# An antibody Fv against a YCII-related domain: review of the interface

The binder covers a largely helical surface of the YCII-related domain-containing protein from Kazachstania africana. Two helices present hydrophobic side chains among charged ones, and beside them lie exposed loop backbone, short stretches of strand and the amino terminus.

Target sequence: MPEWLVKVKDNKDVDRAPYYPEHMRDLPSLVDGGIIVVAGALTTPEGKEIGGMFIVTAKTKEEAIEIVKRDVFARKGIFNMDSVTCERTIGIRTARSFEPCAKEFESVGRKVYG

Starting design: VH: QVQLQESGPGLVKPSETLSLTCTVSGGSDRKAIIFRGWIRQPPGKGLEWIGSIDYSDDTSYNPSLKSRVTISVDTSKNQFSLKMNSMTAADTAVYYCARTELRIVPTPGGRELKLNDYWGQGTLVTVSS VL: QSALTQPPSVSGAPGQRVAISCTGSSADIGPDSYIHWYQQLPRTAPKLLIYGDSQRASGVPDRFSGSQSGTSASLVITGLQPEDEADYFCQSVRFFKGRSVFGTGTKVTVL

Co-folded model of the target and the binder:
């Protein structure tokens, strides 16, 4: 199945902080199940979160976008879904369990920035 | 090894609410995303999808049944349930619960869908006065 | 919601090839859908044969194959055997749109 790079910008004047716990709650099965290969934030050079990036495994471009649409940031209007871009990609995949990644997020203060 | 068992009444009066529970037992794939669904089959007829609840607790329903169906999950009991209001004789059917375990796995030919599909044995629900 | 269209019945002699079609609208079958095929023996739950268009479920012989093209899908049984006499259902699934629909079913008779 192909991999897709999905990028999306945040809407103006949004706050991720209320939704970050739900966003992190939903990722483990998607990551461990191989649906999401990479998930992360797009930031300014100063580290302000301004969007999201995902590498997803999906049958089509449209399915890859639907996977991102189910994320809480998309459902609660953090992501501007009109800004979404989706490109097929080929890369070196690192398969990791979600639990170590979630601990890394918490330890580096991702919620402090949001 | 995963087993599903439907439980609930086999007889429902017209206009009443059907309530069914599916109990899941046995080992499961902890790395898979889970879809939980209900399907029915009137005697001598085809399969009809009723609805599902997914890994993020989002529910989806057959548009023709949506107004009277509710699917819910109780992870602490390893159960999920179907409620269907306003039952009529046309709702007489065998009701199945099903569980789909889905992930993407590496193979020599690339990454592929890996799907495990589990069904209960089915329970007949008769709507009769 | 309309069921996917399947022929009501197909038949073949032992050793022959039969094909079962499954057709729908573009809303029901398309590039982002996954086609499953089930075998159902009398008074039993459906058994998954083919998932994700063409992948065989565990323990399913390689004489069963599936394919999808456009708004249609096909199940092919080669080397038809007496135990293949059953009802067969297709299903179209869009996992992340929360949508599923079954076909009308096909009775396979082994002559």
């Amino acid at each position: 199945m192909p991999e897709w790079l999905v990028k999306v910008k945040d809407n103006k004047d949004v706050d991720r902080a209320p939704y970050y716990p739900e966003h992190m709650r939903d990722l483990p099965s998607l990551v461990d199940g191989g649906i999401i290969v990479v998930a992360g934030a797009l930031t300014t050079p100063e580290g302000k979160e301004i969007g999201g990036m995902f590498i997803v495994t999906a049958k089509t471009k449209e399915e890859a976008i639907e996977i991102v649409k189910r994320d809480v940031f998309a459902r609660k209007g953090i992501f501007n879904m009109d800004s979404v871009t989706c490109e097929r990609t080929i890369g070196i995949r690192t398969a990791r369990s979600f639990e170590p990644c979630a601990k890394e997020f918490e330890s580096v203060g991702r919620k402090v920035y949001g | 090894q995963v087993q599903l068992q439907e439980s609930g009444p086999g007889l429902v009066k017209p206009s009443e609410t059907l309530s069914l529970t599916c109990t899941v037992s046995g080992g499961s794939d902890r790395k898979a995303i889970i879809f939980r669904g209900w399907i029915r089959q009137p005697p001598g007829k085809g399969l009809e999808w009723i609805g599902s609840i997914d890994y993020s607790d989002d529910t989806s329903y057959n548009p023709s049944l949506k107004s009277r169906v509710t699917i819910s999950v109780d992870t602490s009991k390893n159960q999920f349930s179907l409620k269907m209001n306003s039952m009529t004789a046309a709702d007489t059917a065998v009701y199945y619960c099903a569980r789909t375990e889905l992930r993407i796995v590496p193979t020599p030919g690339g990454r592929e869908l890996k799907l495990n599909d589990y069904w209960g044995q089915g329970t007949l629900v008769t709507v009769s006065s | 919601q309309s069921a996917l269209t399947q022929p009501p019945s197909v038949s073949g002699a032992p050793g022959q090839r039969v094909a079962i079609s499954c057709t729908g609208s573009s809303a029901d079958i398309g590039p982002d859908s996954y086609i499953h095929w089930y075998q159902q023996l009398p008074r039993t739950a459906p058994k998954l044969l083919i998932y994700g268009d063409s992948q065989r479920a565990s323990g399913v012989p390689d004489r069963f194959s599936g394919s999808q093209s456009g708004t249609s899908a096909s199940l092919v049984i080669t080397g038809l055997q007496p135990e293949d006499e059953a009802d067969y259902f297709c299903q179209s699934v869009r996992f992340f749109k929360g949508r599923s629909v079954f076909g009308t079913g096909t009775k396979v008779t082994v002559l």

All structures and binding outcomes here are a model's predictions, and none comes from an experiment. Residues are numbered sequentially along each chain, without an antibody numbering scheme. Binder residues are marked heavy or light, and all others belong to the target. Each step mutates the working design, the best one so far.

## The rim near the amino terminus and the helical face

Step 1 puts aspartate in place of heavy Leu113, in CDR-H3, and arginine in place of light Pro31, in CDR-L1. The leucine grazes target Met1, and the proline brushes Lys59 and Thr60. The result is a far poorer predicted binder and is set aside. The model cannot place it reliably. A charge beside the methionine, or repulsion between arginine and Lys59, could be responsible, as could a change in loop shape.

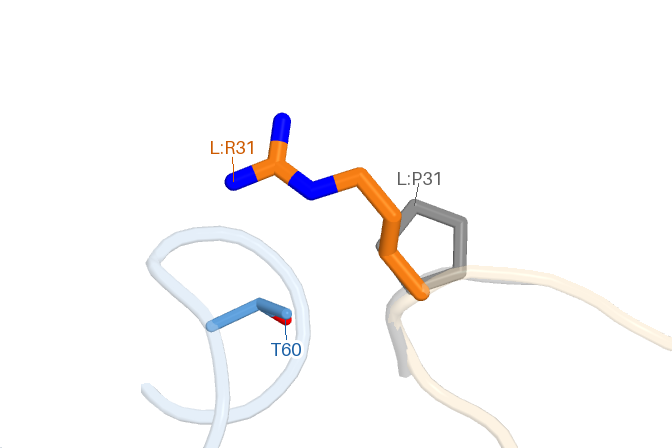
Arginine in place of light Pro31 near target Thr60, with the old side chain gray, the new one orange and the target blue. In every panel, a dashed line is a polar contact in that particular model; a bond that most other predictions lack is treated as absent in the text.

Step 2 tries glutamine in place of heavy Ala32, which skims Ser29 from CDR-H1, and lysine in place of light Phe96, in CDR-L3. The phenylalanine lies against Ile35, Glu63, Ile67 and Arg70, and its backbone hydrogen-bonds to Arg70. Together they are predicted to weaken binding greatly, and neither is kept. No dependable binding arrangement emerges. Lysine may be a poor substitute for a ring on this partly hydrophobic patch, though the glutamine could also contribute.

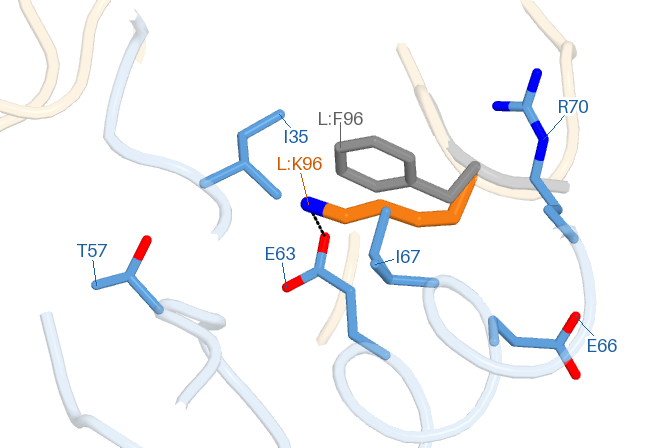
Lysine in place of light Phe96, with target Ile35, Thr57, Glu63, Glu66, Ile67 and Arg70.

Step 3 brings tyrosine in place of heavy Asp54, which forms a salt bridge from CDR-H2 to Arg70, and aspartate in place of heavy Glu101, a CDR-H3 residue with no lasting target contact. Predicted binding is about the same, so the working design stands. The tyrosine only grazes Leu30, and the aspartate stays clear of the target. Heavy Ile33 gains contact with Gly33 as heavy Arg103 loses it, and heavy Tyr55 leaves Leu30. The lost salt bridge appears dispensable, perhaps because exposed charges are already well solvated.

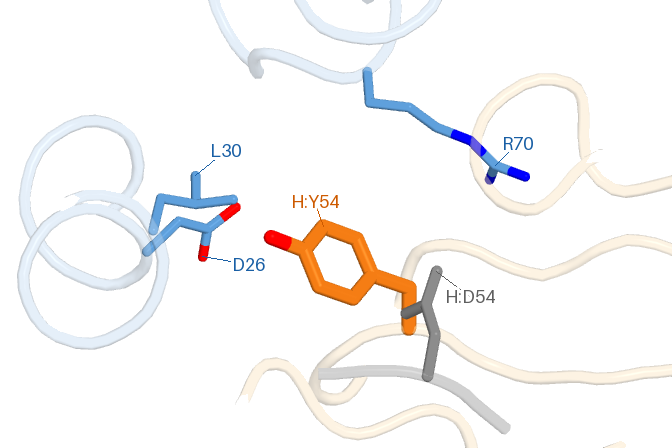
Tyrosine in place of heavy Asp54, with target Asp26, Leu30 and Arg70.

Step 4 sets isoleucine in place of heavy Leu113, at the edge of Met1, and alanine in place of light Ser33, whose backbone hydrogen-bonds to Lys59. The variant is expected to bind about as well and is not adopted. Isoleucine rests more fully against Met1, and alanine keeps the hydrogen bond. Since that bond uses the main chain, the serine hydroxyl probably adds little.

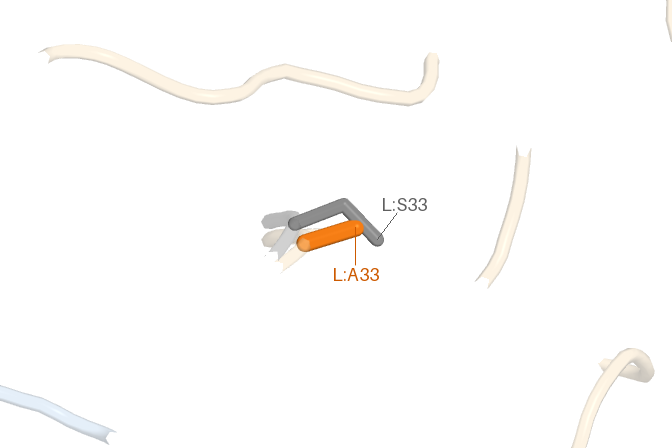
Alanine in place of light Ser33, with no target residue near enough to draw.

Step 5 combines glycine in place of light Pro31, on the fringe of Lys59 and Thr60, with arginine in place of light Phe96, the ring against Ile35 and Ile67. This design is expected to be a much weaker binder and is dropped. Its position on the target is uncertain. Glycine may loosen CDR-L1, and arginine may fit badly beside Arg70 despite the nearby glutamates.

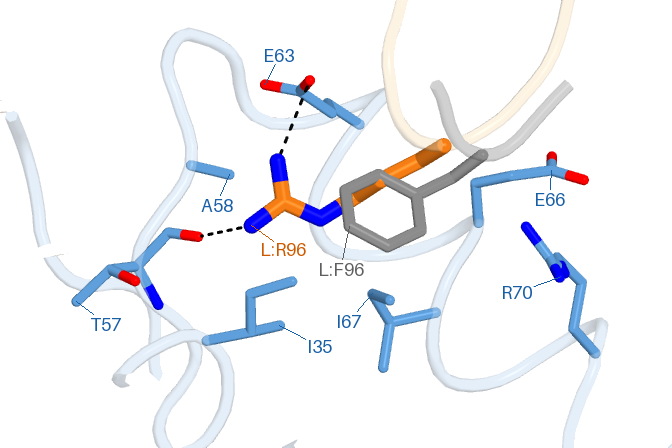
Arginine in place of light Phe96, with target Ile35, Glu63, Glu66, Ile67 and Arg70 among the residues drawn.

## The Gly33 loop and its surroundings

Step 6 changes CDR-H3, with valine in place of heavy Ile104 and lysine in place of heavy Arg111. The isoleucine contacts Met1, Gly34, Ile35 and Thr57 and shares a backbone hydrogen bond with Gly33. The arginine pairs with Glu3 and bonds to Met1, backbone to backbone. The variant is a better predicted binder and becomes the working design.

Both new residues keep the backbone bonds. Valine gives up Met1, while lysine retains the Glu3 salt bridge and also lies against Thr57 and hydrogen-bonds to it. Heavy Leu113 takes over from light Tyr34 at Met1, and light Phe96 eases away from Ile35 and Arg70. The smaller side chains may let the loop settle more comfortably, but neither mutation can be credited alone.

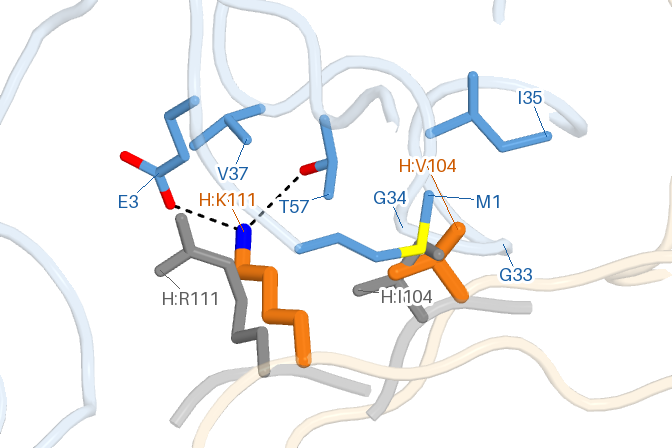
Valine in place of heavy Ile104 and lysine in place of heavy Arg111, with target Met1, Glu3, Gly33, Gly34, Ile35, Val37 and Thr57.

Step 7 introduces tyrosine in place of light Pro31, at the rim by Thr60, and isoleucine in place of light Phe96, which now covers Glu63, Glu66 and Ile67 and retains its backbone bond to Arg70. The pair is predicted to weaken binding sharply and is discarded. There is no trustworthy complex to inspect. A branched side chain may not reproduce the ring's flat surface, although losing the proline is also a plausible cause.

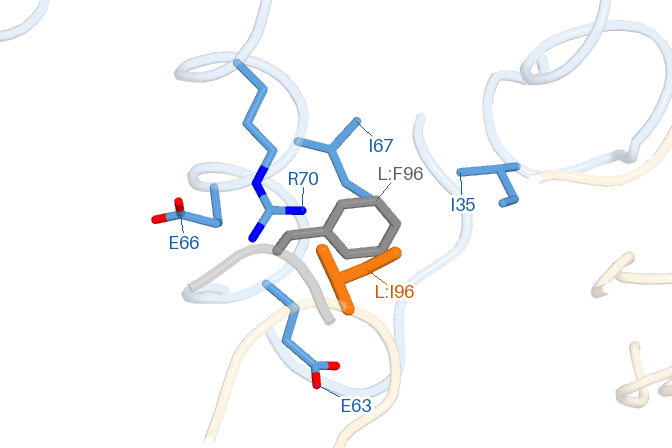
Isoleucine in place of light Phe96, with target Ile35, Glu63, Glu66, Ile67 and Arg70.

Step 8 puts aspartate in place of heavy Lys31 and phenylalanine in place of heavy Glu112. The lysine, in CDR-H1, leans on Asp32 and makes a backbone hydrogen bond with Gly33, while the glutamate only brushes Met1. This is a poorer predicted binder, and the working design is unchanged. Aspartate keeps just a faint contact and loses the hydrogen bond, and phenylalanine gains nothing at Met1. Heavy Arg103 and heavy Leu113 lose their packing, though heavy Arg30 finds a salt bridge to Glu99. Repulsion from target Asp32 is a likely contributor.

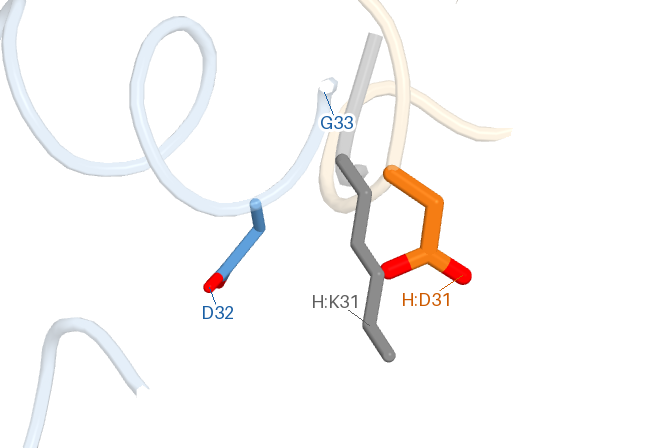
Aspartate in place of heavy Lys31, with target Asp32 and Gly33.

## From the Thr57 strand along the acidic helix

Step 9 tests serine in place of light Asp32, which lies loosely by Thr60 and Glu63, and phenylalanine in place of light Ile35, which has no regular contact with the target. Predicted binding hardly moves, and the variant is not carried forward. Serine hydrogen-bonds to Thr60, phenylalanine stays off the interface, and heavy Tyr55 reaches Arg70. The contacts do not explain why these gains bring no benefit.

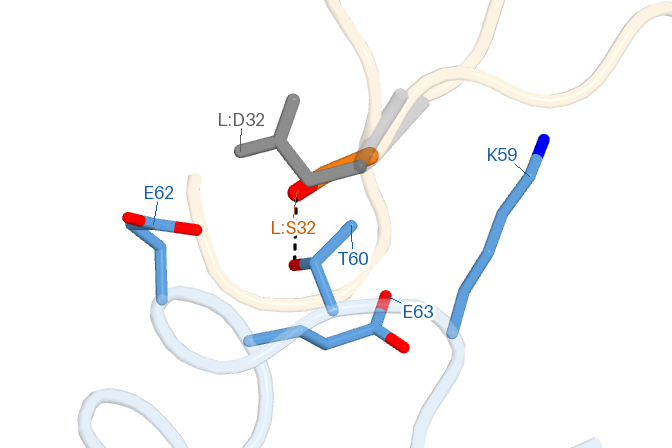
Serine in place of light Asp32, with target Lys59, Thr60, Glu62 and Glu63.

Step 10 has methionine in place of light Tyr34 and leucine in place of light Phe96. The tyrosine lies across Lys59 and Glu63 and hydrogen-bonds to the latter, while the phenylalanine covers Glu63, Glu66 and Ile67. A far weaker binder is expected, so both aromatics stay. The model finds no convincing placement. Both replacements are hydrophobic, which suggests that ring shape at one or both positions, or the tyrosine hydroxyl, matters beyond hydrophobicity.

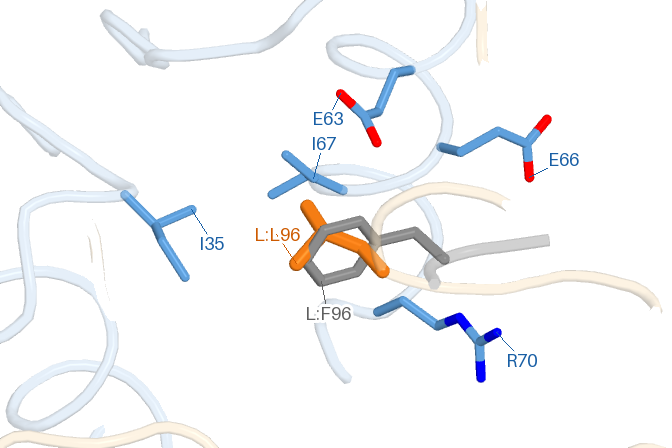
Leucine in place of light Phe96, overlaid on the earlier design's pose, with target Ile35, Glu63, Glu66, Ile67 and Arg70.

Step 11 pairs histidine in place of heavy Lys31, the partner of Asp32 and Gly33, with arginine in place of heavy Lys111, which engages Met1, Glu3 and Thr57. These mutations are predicted to weaken binding, and both lysines remain. Histidine, like aspartate earlier, loses the Gly33 hydrogen bond, so lysine's reach and charge may suit that site. Arginine holds Met1 and Glu3 but loses Thr57 and sits near the like charge of Arg93. Either mutation could account for the decline.

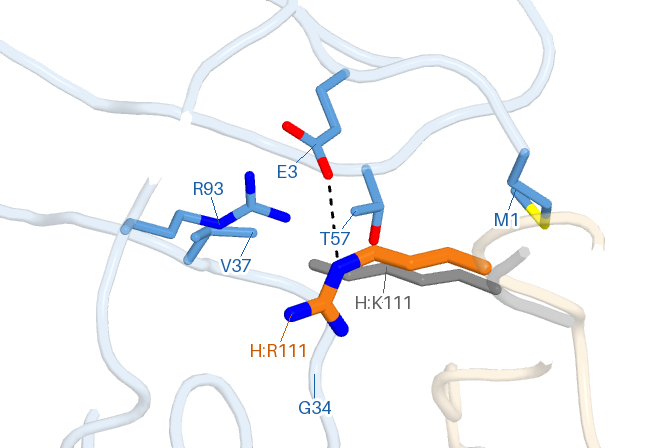
Arginine in place of heavy Lys111, with target Met1, Glu3, Gly34, Val37, Thr57 and Arg93.

Step 12 uses threonine in place of heavy Asp58, a CDR-H2 residue salt-bridged to Arg70, and serine in place of light Asp32, loosely beside Thr60 and Glu63. The combination is predicted to strengthen binding, and both mutations enter the working design. Threonine rests against Arg70 without the salt bridge, and serine again hydrogen-bonds to Thr60. Light Arg94 gains a salt bridge to Glu66, while heavy Val104 loses contact with Ile35. Shedding negative charge may help against this glutamate-rich helix. The same serine brings no gain in step 9, which points toward the threonine or the pairing without isolating either.

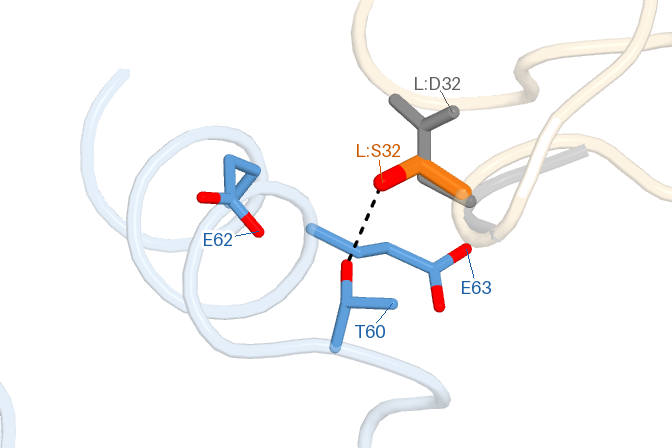
Serine in place of light Asp32, with target Thr60, Glu62 and Glu63.

## The Leu30 patch and the light-chain edge

Step 13 sets asparagine in place of heavy Tyr55, whose ring spans Asp26, Leu30 and Arg70, and histidine in place of light Lys97, which lies along Glu66. The outcome is a poorer predicted binder, which is not kept. Histidine maintains the Glu66 contact, but asparagine merely skims Ser29, and heavy Asp57 loses a salt bridge to Arg25. Light Phe96 regains packing with Arg70. The small amide probably cannot fill the space the ring occupies.

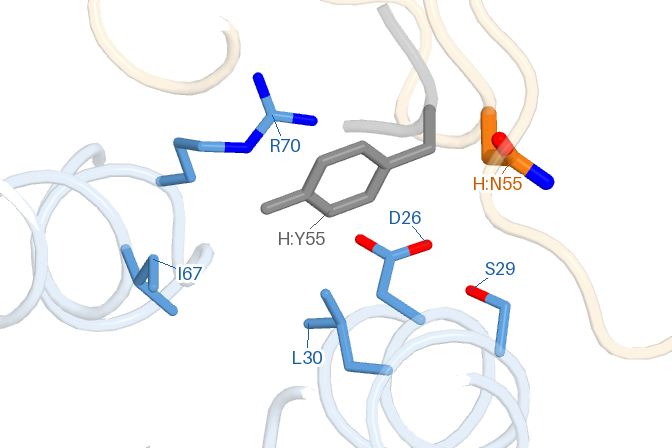
Asparagine in place of heavy Tyr55, with target Asp26, Ser29, Leu30, Ile67 and Arg70.

Step 14 tries phenylalanine in place of heavy Tyr55, on that same patch, and leucine in place of light Gly30, which grazes Lys59. The variant is expected to be a much weaker binder and is set aside. Phenylalanine preserves the ring's contacts and adds a backbone hydrogen bond to Arg25, while leucine makes no lasting contact. The losses fall on the light chain: its Ser32 lets go of Thr60, its Tyr34 stops packing against Glu63, and its Arg94 cedes the Glu66 salt bridge to light Lys97. Leucine may be distorting CDR-L1, although a role for the missing hydroxyl cannot be excluded.

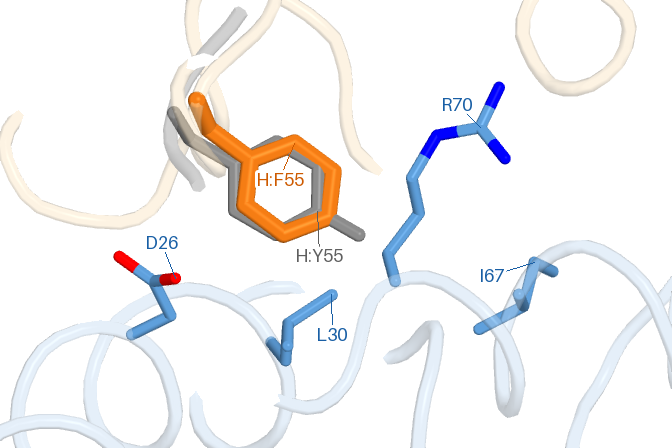
Phenylalanine in place of heavy Tyr55, with target Asp26, Leu30, Ile67 and Arg70.

Step 15 puts threonine in place of heavy Ile33, nestled among Ser29, Leu30 and Ile35, and glycine in place of light Ser32, the hydrogen-bond partner of Thr60. This is predicted to weaken binding, so the working design stands. Threonine holds only Ile35, and glycine loses the Thr60 bond. The salt bridge from light Arg94 to Glu66 also goes, though heavy Val104 regains Ile35. Reduced hydrophobic cover and the missing serine hydroxyl may both contribute.

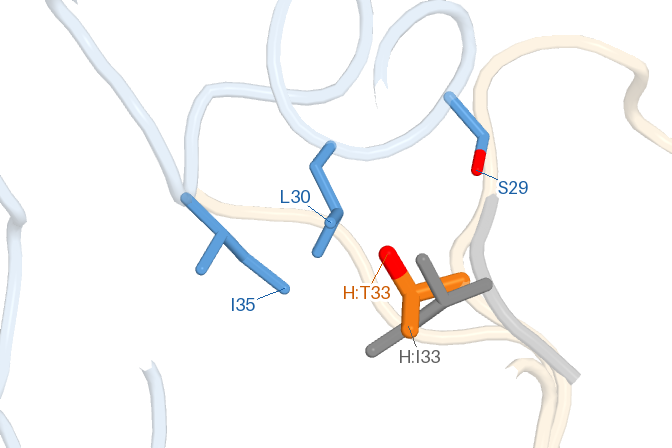
Threonine in place of heavy Ile33, with target Ser29, Leu30 and Ile35.

## The whole interface

The best design comes from step 12 and is a far better predicted binder than the start. It carries heavy Thr58, heavy Val104, heavy Lys111 and light Ser32.

Final design: VH: QVQLQESGPGLVKPSETLSLTCTVSGGSDRKAIIFRGWIRQPPGKGLEWIGSIDYSDTTSYNPSLKSRVTISVDTSKNQFSLKMNSMTAADTAVYYCARTELRVVPTPGGKELKLNDYWGQGTLVTVSS VL: QSALTQPPSVSGAPGQRVAISCTGSSADIGPSSYIHWYQQLPRTAPKLLIYGDSQRASGVPDRFSGSQSGTSASLVITGLQPEDEADYFCQSVRFFKGRSVFGTGTKVTVL

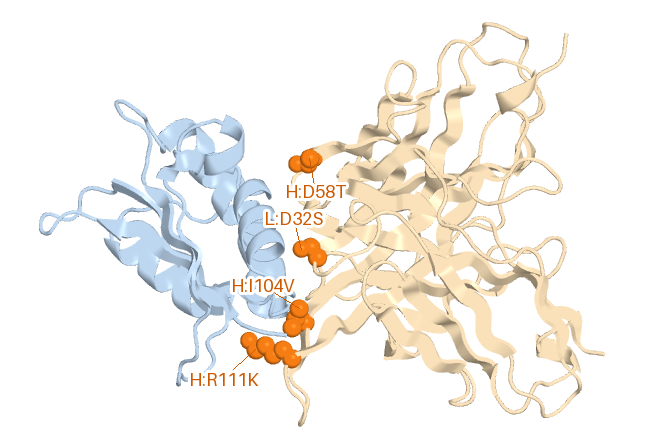
The final complex, with the target pale blue, the binder pale orange and the side chains that differ from the start as orange spheres.

The predictions favor a heavy chain that covers the Leu30 patch with a hydrophobic residue at position 33 and an aromatic ring at 55, and that bonds to the target's backbone through positions 31, 104 and 111. Lysine is the preferred residue at heavy 31, as is the pairing of valine at heavy 104 with lysine at heavy 111. Individual salt bridges to Arg70 appear optional, and neutral hydroxyl side chains at heavy 58 and light 32 are favored together.

On the light chain, the predictions favor keeping the rings of Tyr34 and Phe96 against the target's acidic helix, along with Gly30 and Pro31, which probably shape CDR-L1. Every variant altering one of these is a far poorer predicted binder, though always with a second mutation present. The changes to avoid are charged or aliphatic substitutes for those rings, replacement of that glycine or proline, and acidic side chains facing target Asp32 or Met1.